Q: A cysteine closes the target chain, at the tip of a tail that also carries a tyrosine and an arginine. The protein is 5-hydroxyisourate hydrolase from Mergibacter septicus, and the binder is a 93-residue minibinder.

Target sequence: MPHLSTHILDLNLGKPAVNVKVELYQQQHDQGWLQLDQQLTNGEGRINRFNLSVPASLKSTLTHCYKLRFYSGEYYSPQFSFYPYIDILFQLDPTQSDYHIPLTLSPFGYSTYRGC

Starting binder: HLFPSITFNPENSERDGDRLVLRMPWRNPEGNLVKPRLEFRLEGSVLRAEITLEGYSPEAADRVIDHYAEMPRSIAKHLKNVSVEITARRLSN

Predicted complex (target, then binder):
């Protein structure tokens, strides 16, 4: 089972983005989304390991496509920010063991990439 | 294309062949303008990354540099046979 992690930097403050809610979803063959996990970033702005566990009865209904939903709007509230949340879609290669998806976050923009 | 692993909003980016520039200027609640800038350029087998920061405290700038430096290292690792050169600059306000 892959190890999936994230790290959020509040780019405008130059600080970890703490207590950001992040949801993990896996896509179903019918184009729906199954929520697998929900966590808050810790004091370092990190979620070190998402739970990717799926009940065996549901595995055949799922694809290798995933998304992380970052609740950036709630994090900035009551300050205005452009995105109510940010969805990042990605595919997991079942032959790989580690995925890190960092986010640099500002009220009007973001960037992400596959990290180490 | 050269940077397929980077997702960004297009209003804050420039692309010109092997060059990618990301900017996120923002005015904090105190009215101070912060200007983080990250430029990538792939020149042969060398990925050059330039981090330019304006308006940050020294401590905040250190954290931004550390965070941004991981991006070109990860990109070069995935490209294989590419070395990384990182330059960071802090501009006075």
């Amino acid at each position: 089972m892959p190890h999936l992690s994230t790290h959020i930097l509040d780019l405008n403050l130059g600080k970890p983005a703490v207590n950001v809610k992040v949801e993990l979803y896996q896509q179903q063959h019918d184009q729906g989304w199954l929520q697998l996990d929900q966590q808050l970033t810790n004091g370092e702005g990190r979620i070190n390991r998402f739970n990717l566990s799926v009940p065996a009865s549901l595995k055949s209904t799922l694809t290798h496509c995933y998304k992380l939903r970052f609740y950036s709007g709630e994090y900035y509230s009551p300050q205005f920010s452009f995105y109510p949340y940010i969805d990042i879609l990605f595919q997991l290669d079942p032959t790989q063991s580690d995925y890190h998806i960092p986010l640099t976050l500002s009220p009007f923009g973001y960037s992400t990439y596959r990290g180490c | 294309h050269l940077f397929p692993s980077i997702t960004f909003n297009p209003e804050n980016s420039e692309r010109d062949g092997d060059r990618l520039v990301l900017r996120m200027p923002w005015r904090n609640p105190e009215g101070n303008l912060v200007k983080p800038r990250l430029e990538f350029r792939l020149e042969g087998s060398v990925l050059r990354a330039e981090i330019t920061l304006e308006g940050y405290s020294p401590e905040a700038a250190d954290r931004v540099i550390d965070h941004y430096a991981e991006m070109p290292r990860s990109i070069a690792k995935h490209l294989k046979n590419v070395s990384v050169e990182i330059t960071a600059r802090r501009l006075s306000n």

What kind of evidence is there?

A: Structures and outcomes are all computed, not measured, with each effect coming from a comparison of predicted interfaces. Every trial is judged against the parent sequence, the best design up to that point.

Q: What does W26F+P36V do?

A: It is disfavored by the calculation. Both substitutions lie in binder strands, but neither the starting design nor this variant has a reliable placement on the target, so contacts cannot explain the result.

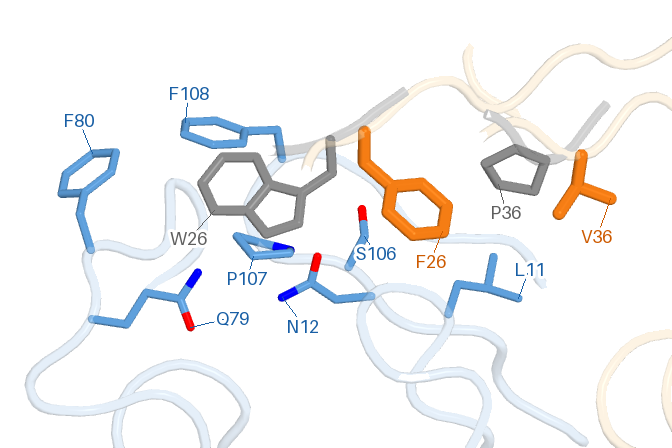
W26F+P36V near target Leu11, Asn12, Pro107 and Phe108, with old side chains gray, new ones orange and target residues blue. In every panel, a dashed line is a polar contact in that particular model; some don't hold up in repeat predictions, and the text doesn't count them.

Q: And S5D?

A: Predicted affinity decreases. This adds a negative charge to a binder loop, and the binding mode remains unresolved.

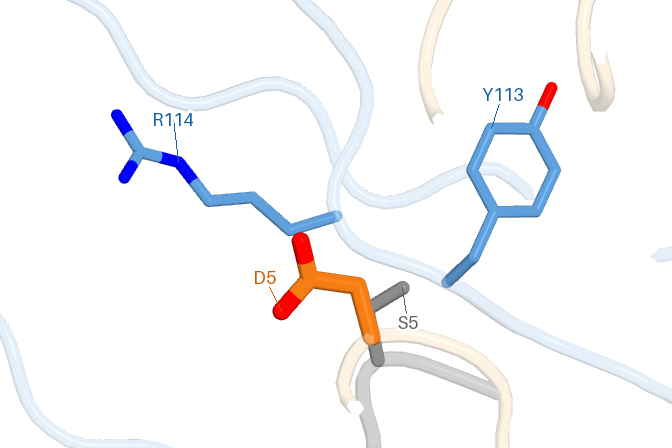
S5D with target Tyr113 and Arg114.

Q: How does H67I fare?

A: It is inferior by the score. A branched hydrophobic residue replaces histidine in the binder's helix, again without a dependable pose to interpret.

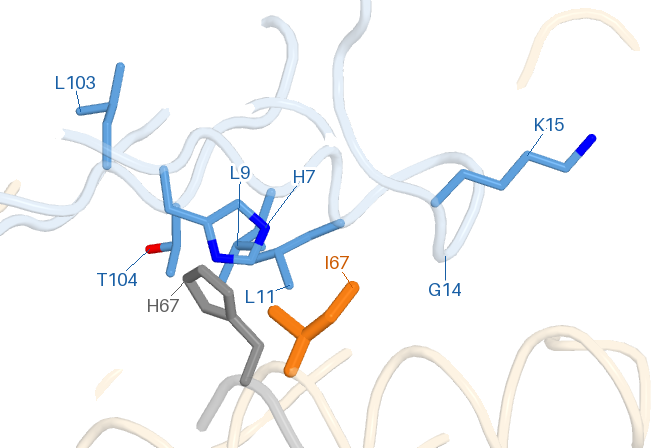
H67I with target His7, Leu9 and Leu11.

Q: What about T7Q?

A: This is predicted to improve binding and becomes the parent sequence. A credible pose emerges, with binder loop residue Gln7 resting against target Thr112 and hydrogen bonding to it, backbone to backbone. Since that bond needs no particular side chain, glutamine may help by letting the loop lie in a suitable shape.

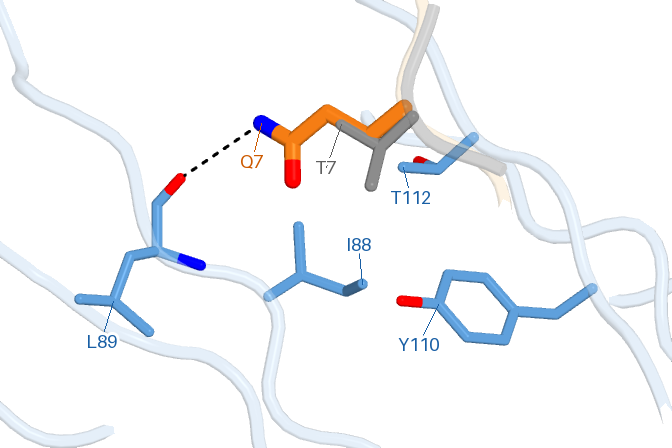
T7Q with target Tyr110 and Thr112.

Q: What happens with F8I+N9R?

A: The calculation disfavors the pair. In the parent sequence, binder Phe8 contacts target Ser111, and binder Asn9 hydrogen bonds to the backbone of target Tyr110. With both loop residues replaced, the pose becomes uncertain, and either could be responsible.

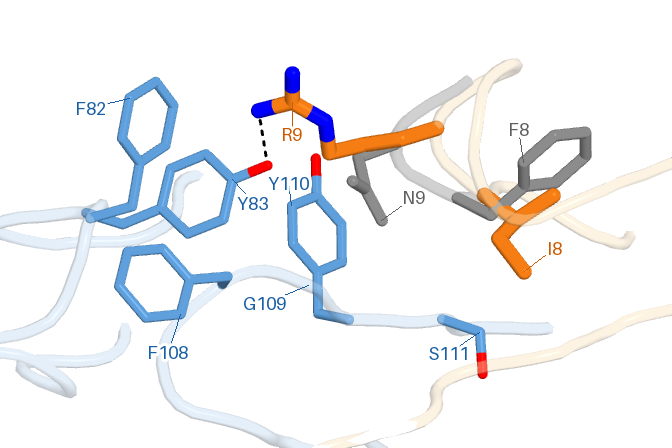
F8I+N9R with target Phe108, Gly109, Tyr110 and Ser111.

Q: And N9P?

A: It is predicted to impair binding. Binder Asn9's hydrogen bond to the target Tyr110 backbone gives way to a complex that cannot be placed reliably. Proline has no hydrogen bond donor, which may matter in this particular parent sequence.

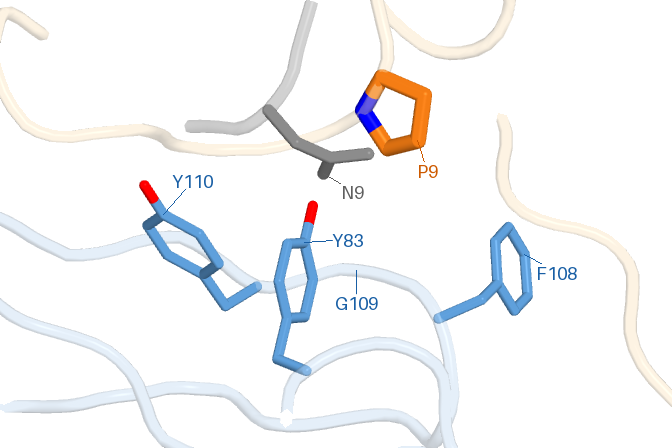
N9P laid onto the earlier design's pose, with target Phe108, Gly109 and Tyr110.

Q: What comes of I6V+M24Q?

A: Predicted affinity increases, and both loop substitutions are kept. Binder position 6 only grazes target Thr112 and Tyr113, before and after. Binder Met24 lies against target Leu11, Ser106, Gly109, Tyr110 and Ser111; Gln24 keeps the Leu11 and Gly109 contacts and hydrogen bonds to Ser106. Binder Asn9, Tyr56 and Val64 also gain contact with target Gly109, Gly14 and Leu9, respectively. An amide plausibly suits this hydroxyl-bearing surface, though its effect is not separated from Val6's.

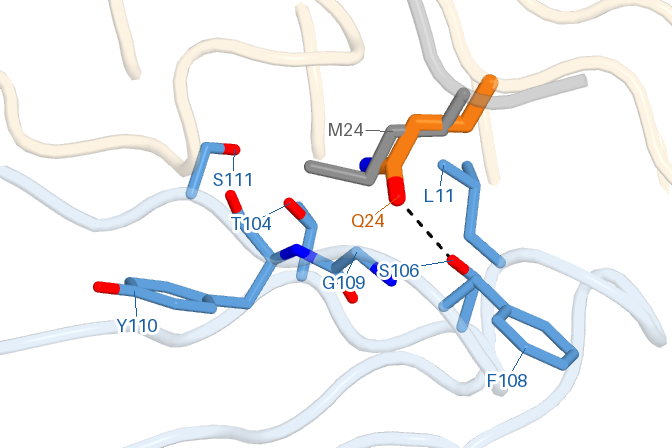
M24Q with target Leu11, Ser106, Gly109, Tyr110 and Ser111.

Q: How about S5Y+P29V?

A: The variant is inferior by the score. Binder Tyr5 leans on target Arg114, as serine does. Binder Val29, like proline, skims target Asn12 and Leu13, and it also brushes Gln79. Binder His78 even gains a hydrogen bond to the target Arg114 backbone, so the contacts do not account for the decline.

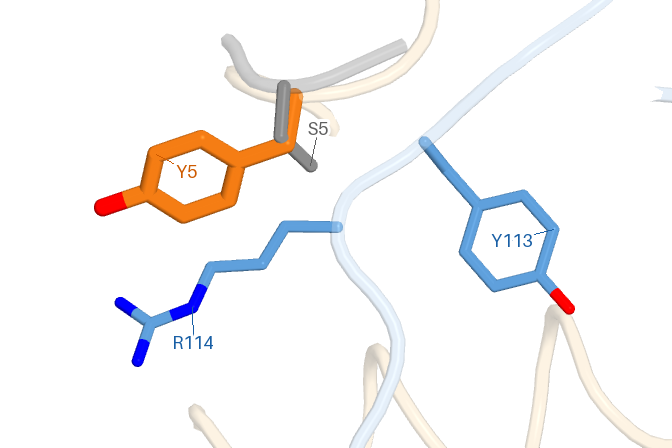
S5Y with target Tyr113 and Arg114.

Q: What does F8A do?

A: The calculation favors it, and it joins the parent sequence. Binder Ala8 still touches target Ser111, so that contact needs no aromatic ring. Binder Asn28 gains target Asn12 as binder Trp26 loses it. Binder Tyr56 leaves target Gly14, while binder Arg63 hydrogen bonds to that glycine's backbone and meets target Lys15. Removing bulk may let the binder settle differently.

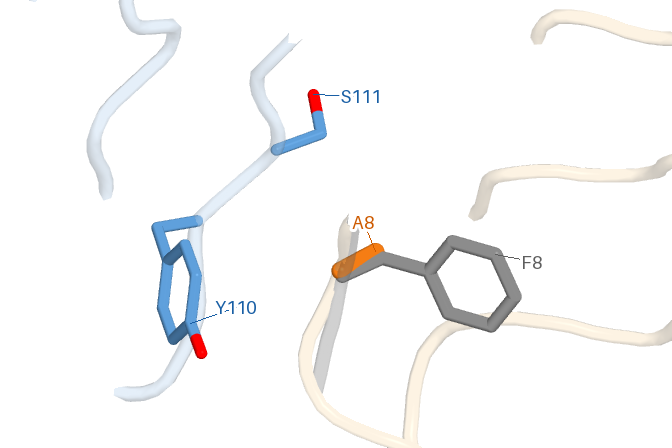
F8A with target Tyr110 and Ser111.

Q: And L91I?

A: The score is essentially unchanged, so leucine stays. This loop position near the binder's end makes no lasting target contact with either side chain.

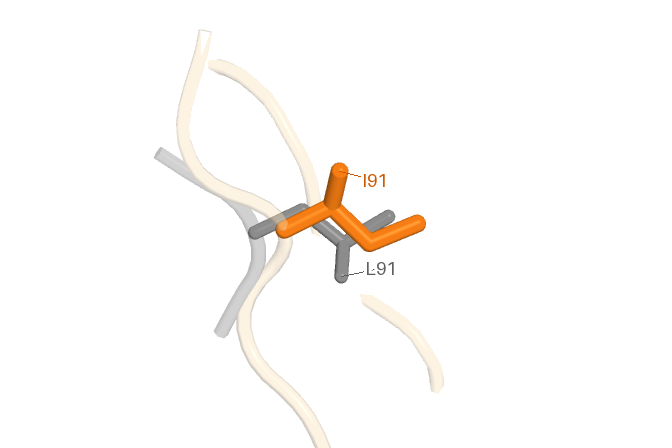
L91I, with no target residue close enough to be drawn.

Q: What about L53V+H67A?

A: The pair is superior by the score and is carried forward. Binder position 53, in a strand, has no persistent target contact either way. On the helix, binder His67 touches target His7 and Leu9, whereas Ala67 touches only Leu9. Binder Gln24 gains close contact with target Ser106, and binder Val64 loses target Leu9. A small residue may seat the helix better, which would fit the earlier isoleucine result, but Val53 could also contribute.

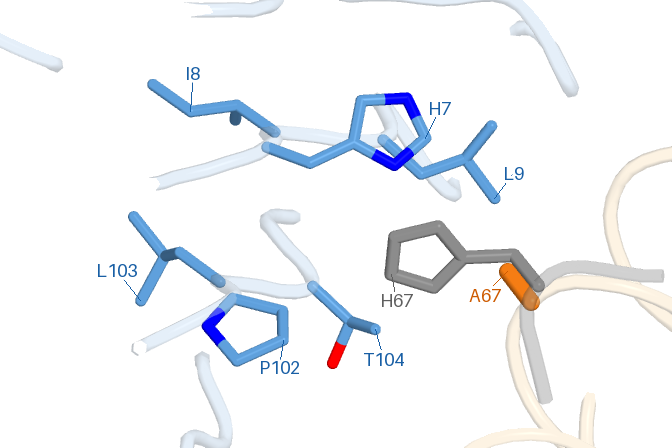
H67A with target His7, Ile8 and Leu9.

Q: How does W26G+K80P turn out?

A: Predicted affinity falls. Binder Trp26 covers target Pro107 and Phe108, while Gly26 merely skims target Asn12. Binder loop position 80 has no stable target contact before or after. Binder Gln24 shifts from target Ser106 toward Thr104, Gly109 and Tyr110, and binder Asn28 and His78 lose target Asn12 and Cys116, respectively. Uncovering a hydrophobic patch is a likely cost, although the proline's share is unknown.

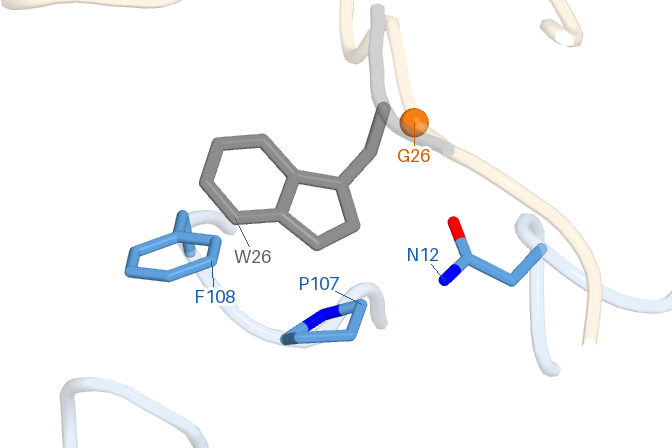
W26G with target Asn12, Pro107 and Phe108.

Q: What does S5D do in the current parent sequence?

A: It is disfavored here too. Binder Ser5 now hydrogen bonds to the backbone of target Arg114; aspartate stays against that residue but loses the bond. Binder His78 also loses its bond to the target Gly115 backbone and its contact with Cys116. No salt bridge appears, so an acid beside an arginine is not automatically useful.

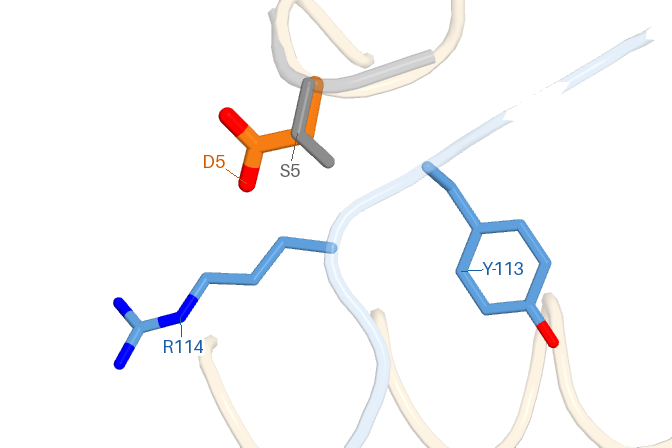
S5D with target Tyr113 and Arg114.

Q: And N9P in this background?

A: The calculation finds little difference, and asparagine stays. Binder Asn9 hydrogen bonds to the backbones of target Phe108 and Tyr110 and lies against Gly109 and Tyr110. Proline retains only the Tyr110 contact, but binder Gln24 gains a bond to that residue's backbone. This compensation, or a better supported interface, may explain why proline is now tolerated.

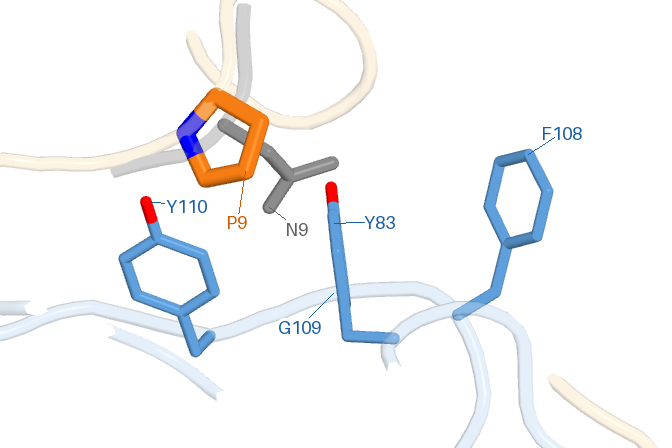
N9P with target Phe108, Gly109 and Tyr110.

Q: What about L91I on this parent sequence?

A: Predicted affinity again holds about level, and the substitution is not kept. Neither isomer engages the target consistently.

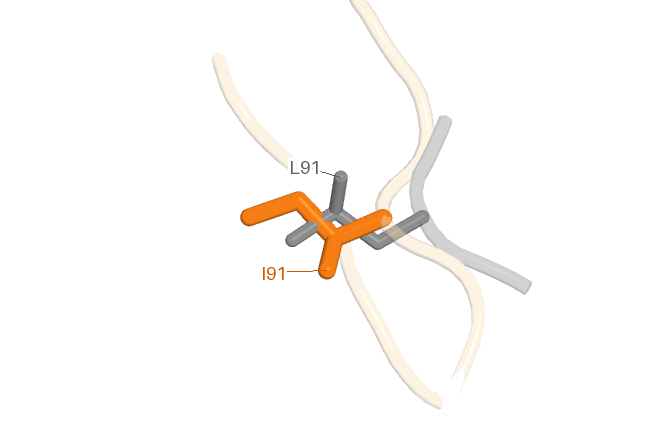
L91I, with no target residue near enough to show.

Q: What does K77R do?

A: It is neutral by the score, so lysine remains. Both long, positive side chains reach from the binder helix to target Cys116, and arginine adds no new contact.

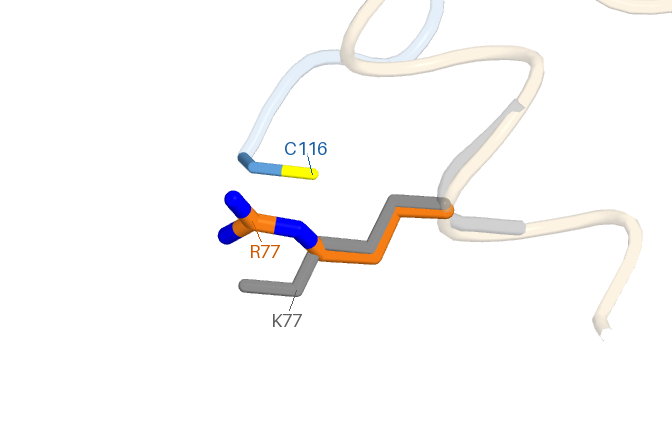
K77R with target Cys116.

Q: And L22N?

A: Predicted affinity decreases sharply. Binder Leu22, in a strand, makes only glancing contact with target Ser111, yet asparagine leaves the complex without a trustworthy pose. So light a contact hardly explains this; leucine may instead support the binder's own fold.

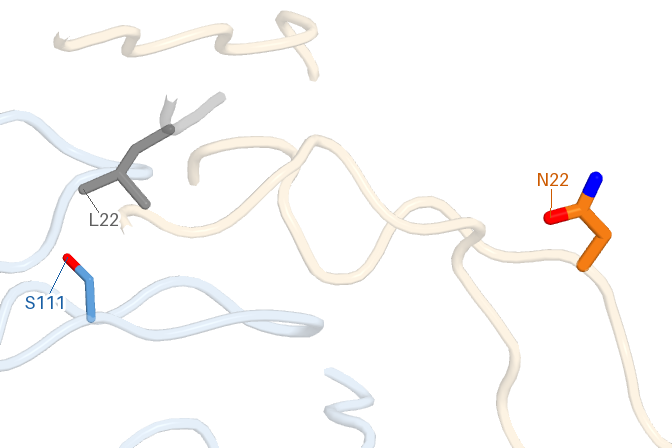
L22N laid onto the earlier design's pose, with target Ser111.

Q: How does P29L fare?

A: It is predicted to impair binding. Binder Pro29 sits against target Leu13, whereas leucine meets target Gln79 instead. Proline may hold this loop in a useful shape, consistent with the decline in the variant carrying Val29.

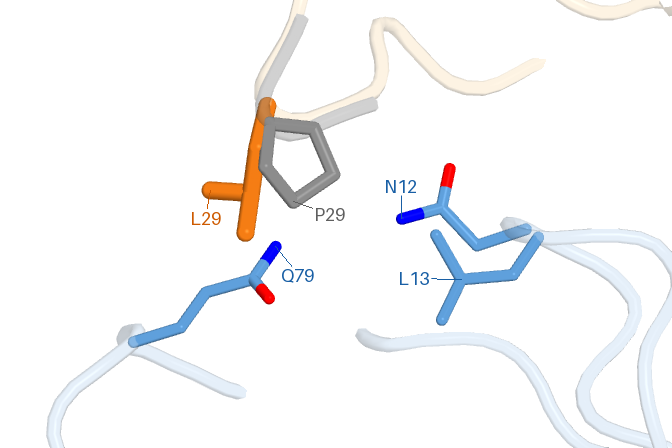
P29L with target Asn12, Leu13 and Gln79.

Q: What happens with Q24K+E70L?

A: The pair is strongly disfavored by the calculation. Binder Lys24 keeps target Leu11 but gives up Gly109 and the Ser106 hydrogen bond. It instead touches target Tyr110 and bonds to its backbone, as well as to Thr104 and Ser111. Binder helix position 70 only brushes target Tyr113 either way, and binder His78 loses target Cys116. Burying a charge may cost more than the new bonds return, but Leu70 cannot be excluded as a cause.

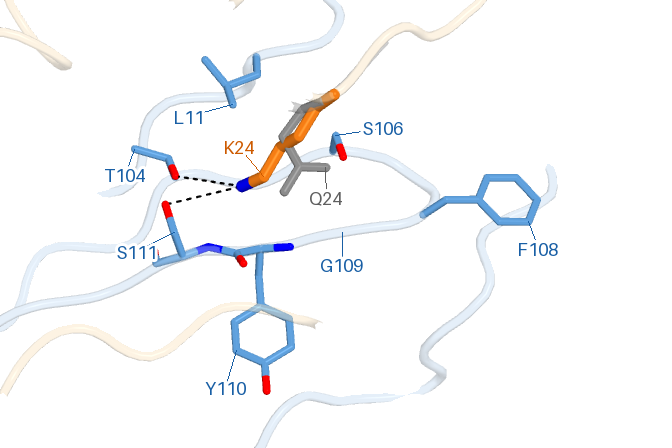
Q24K with target Leu11, Thr104, Ser106, Tyr110 and Ser111.

Q: Which design is best overall?

A: The one carrying I6V+T7Q+F8A+M24Q+L53V+H67A. It is far superior to the start by the score, and its interface is predicted with confidence.

Final binder: HLFPSVQANPENSERDGDRLVLRQPWRNPEGNLVKPRLEFRLEGSVLRAEITVEGYSPEAADRVIDAYAEMPRSIAKHLKNVSVEITARRLSN

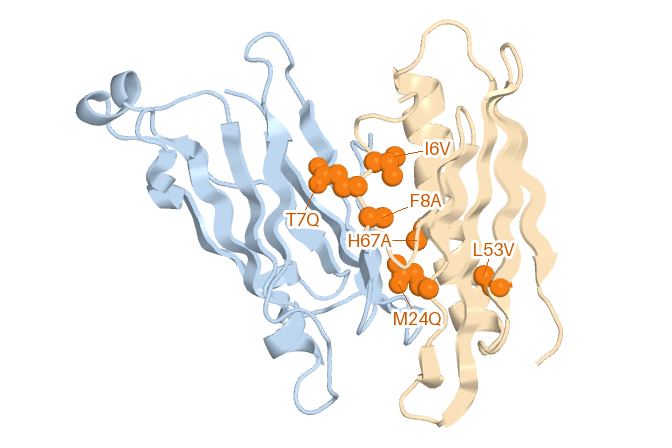
The final complex, with the target pale blue, the binder pale orange and side chains that differ from the start as orange spheres.

Q: What does this target want from a binder?

A: The predictions favor a loop that follows the target from Phe108 to Arg114 and hydrogen bonds to its backbone. On the binder, that means a small hydroxyl side chain at 5, glutamine at 7, a small residue at 8 and asparagine at 9, though proline is tolerated there in the developed interface.

Beside that loop, the favored design has a neutral amide at binder position 24 for target Ser106, a large aromatic at 26 over target Pro107 and Phe108, and proline at 29 against target Leu13. Binder Pro36, Val64 and Tyr68 surround target Leu11, and the small Ala67 meets target Leu9. Further along the helix, binder Met71, Ser74, Lys77 and His78 hold the target's tail from Tyr113 to Cys116, with arginine equally acceptable at 77.

On the binder, the predictions argue against aspartate at 5, phenylalanine at 8, leucine at 29 and especially asparagine in place of Leu22. Lysine at 24 and glycine at 26 are also suspect, though each appears only alongside another substitution.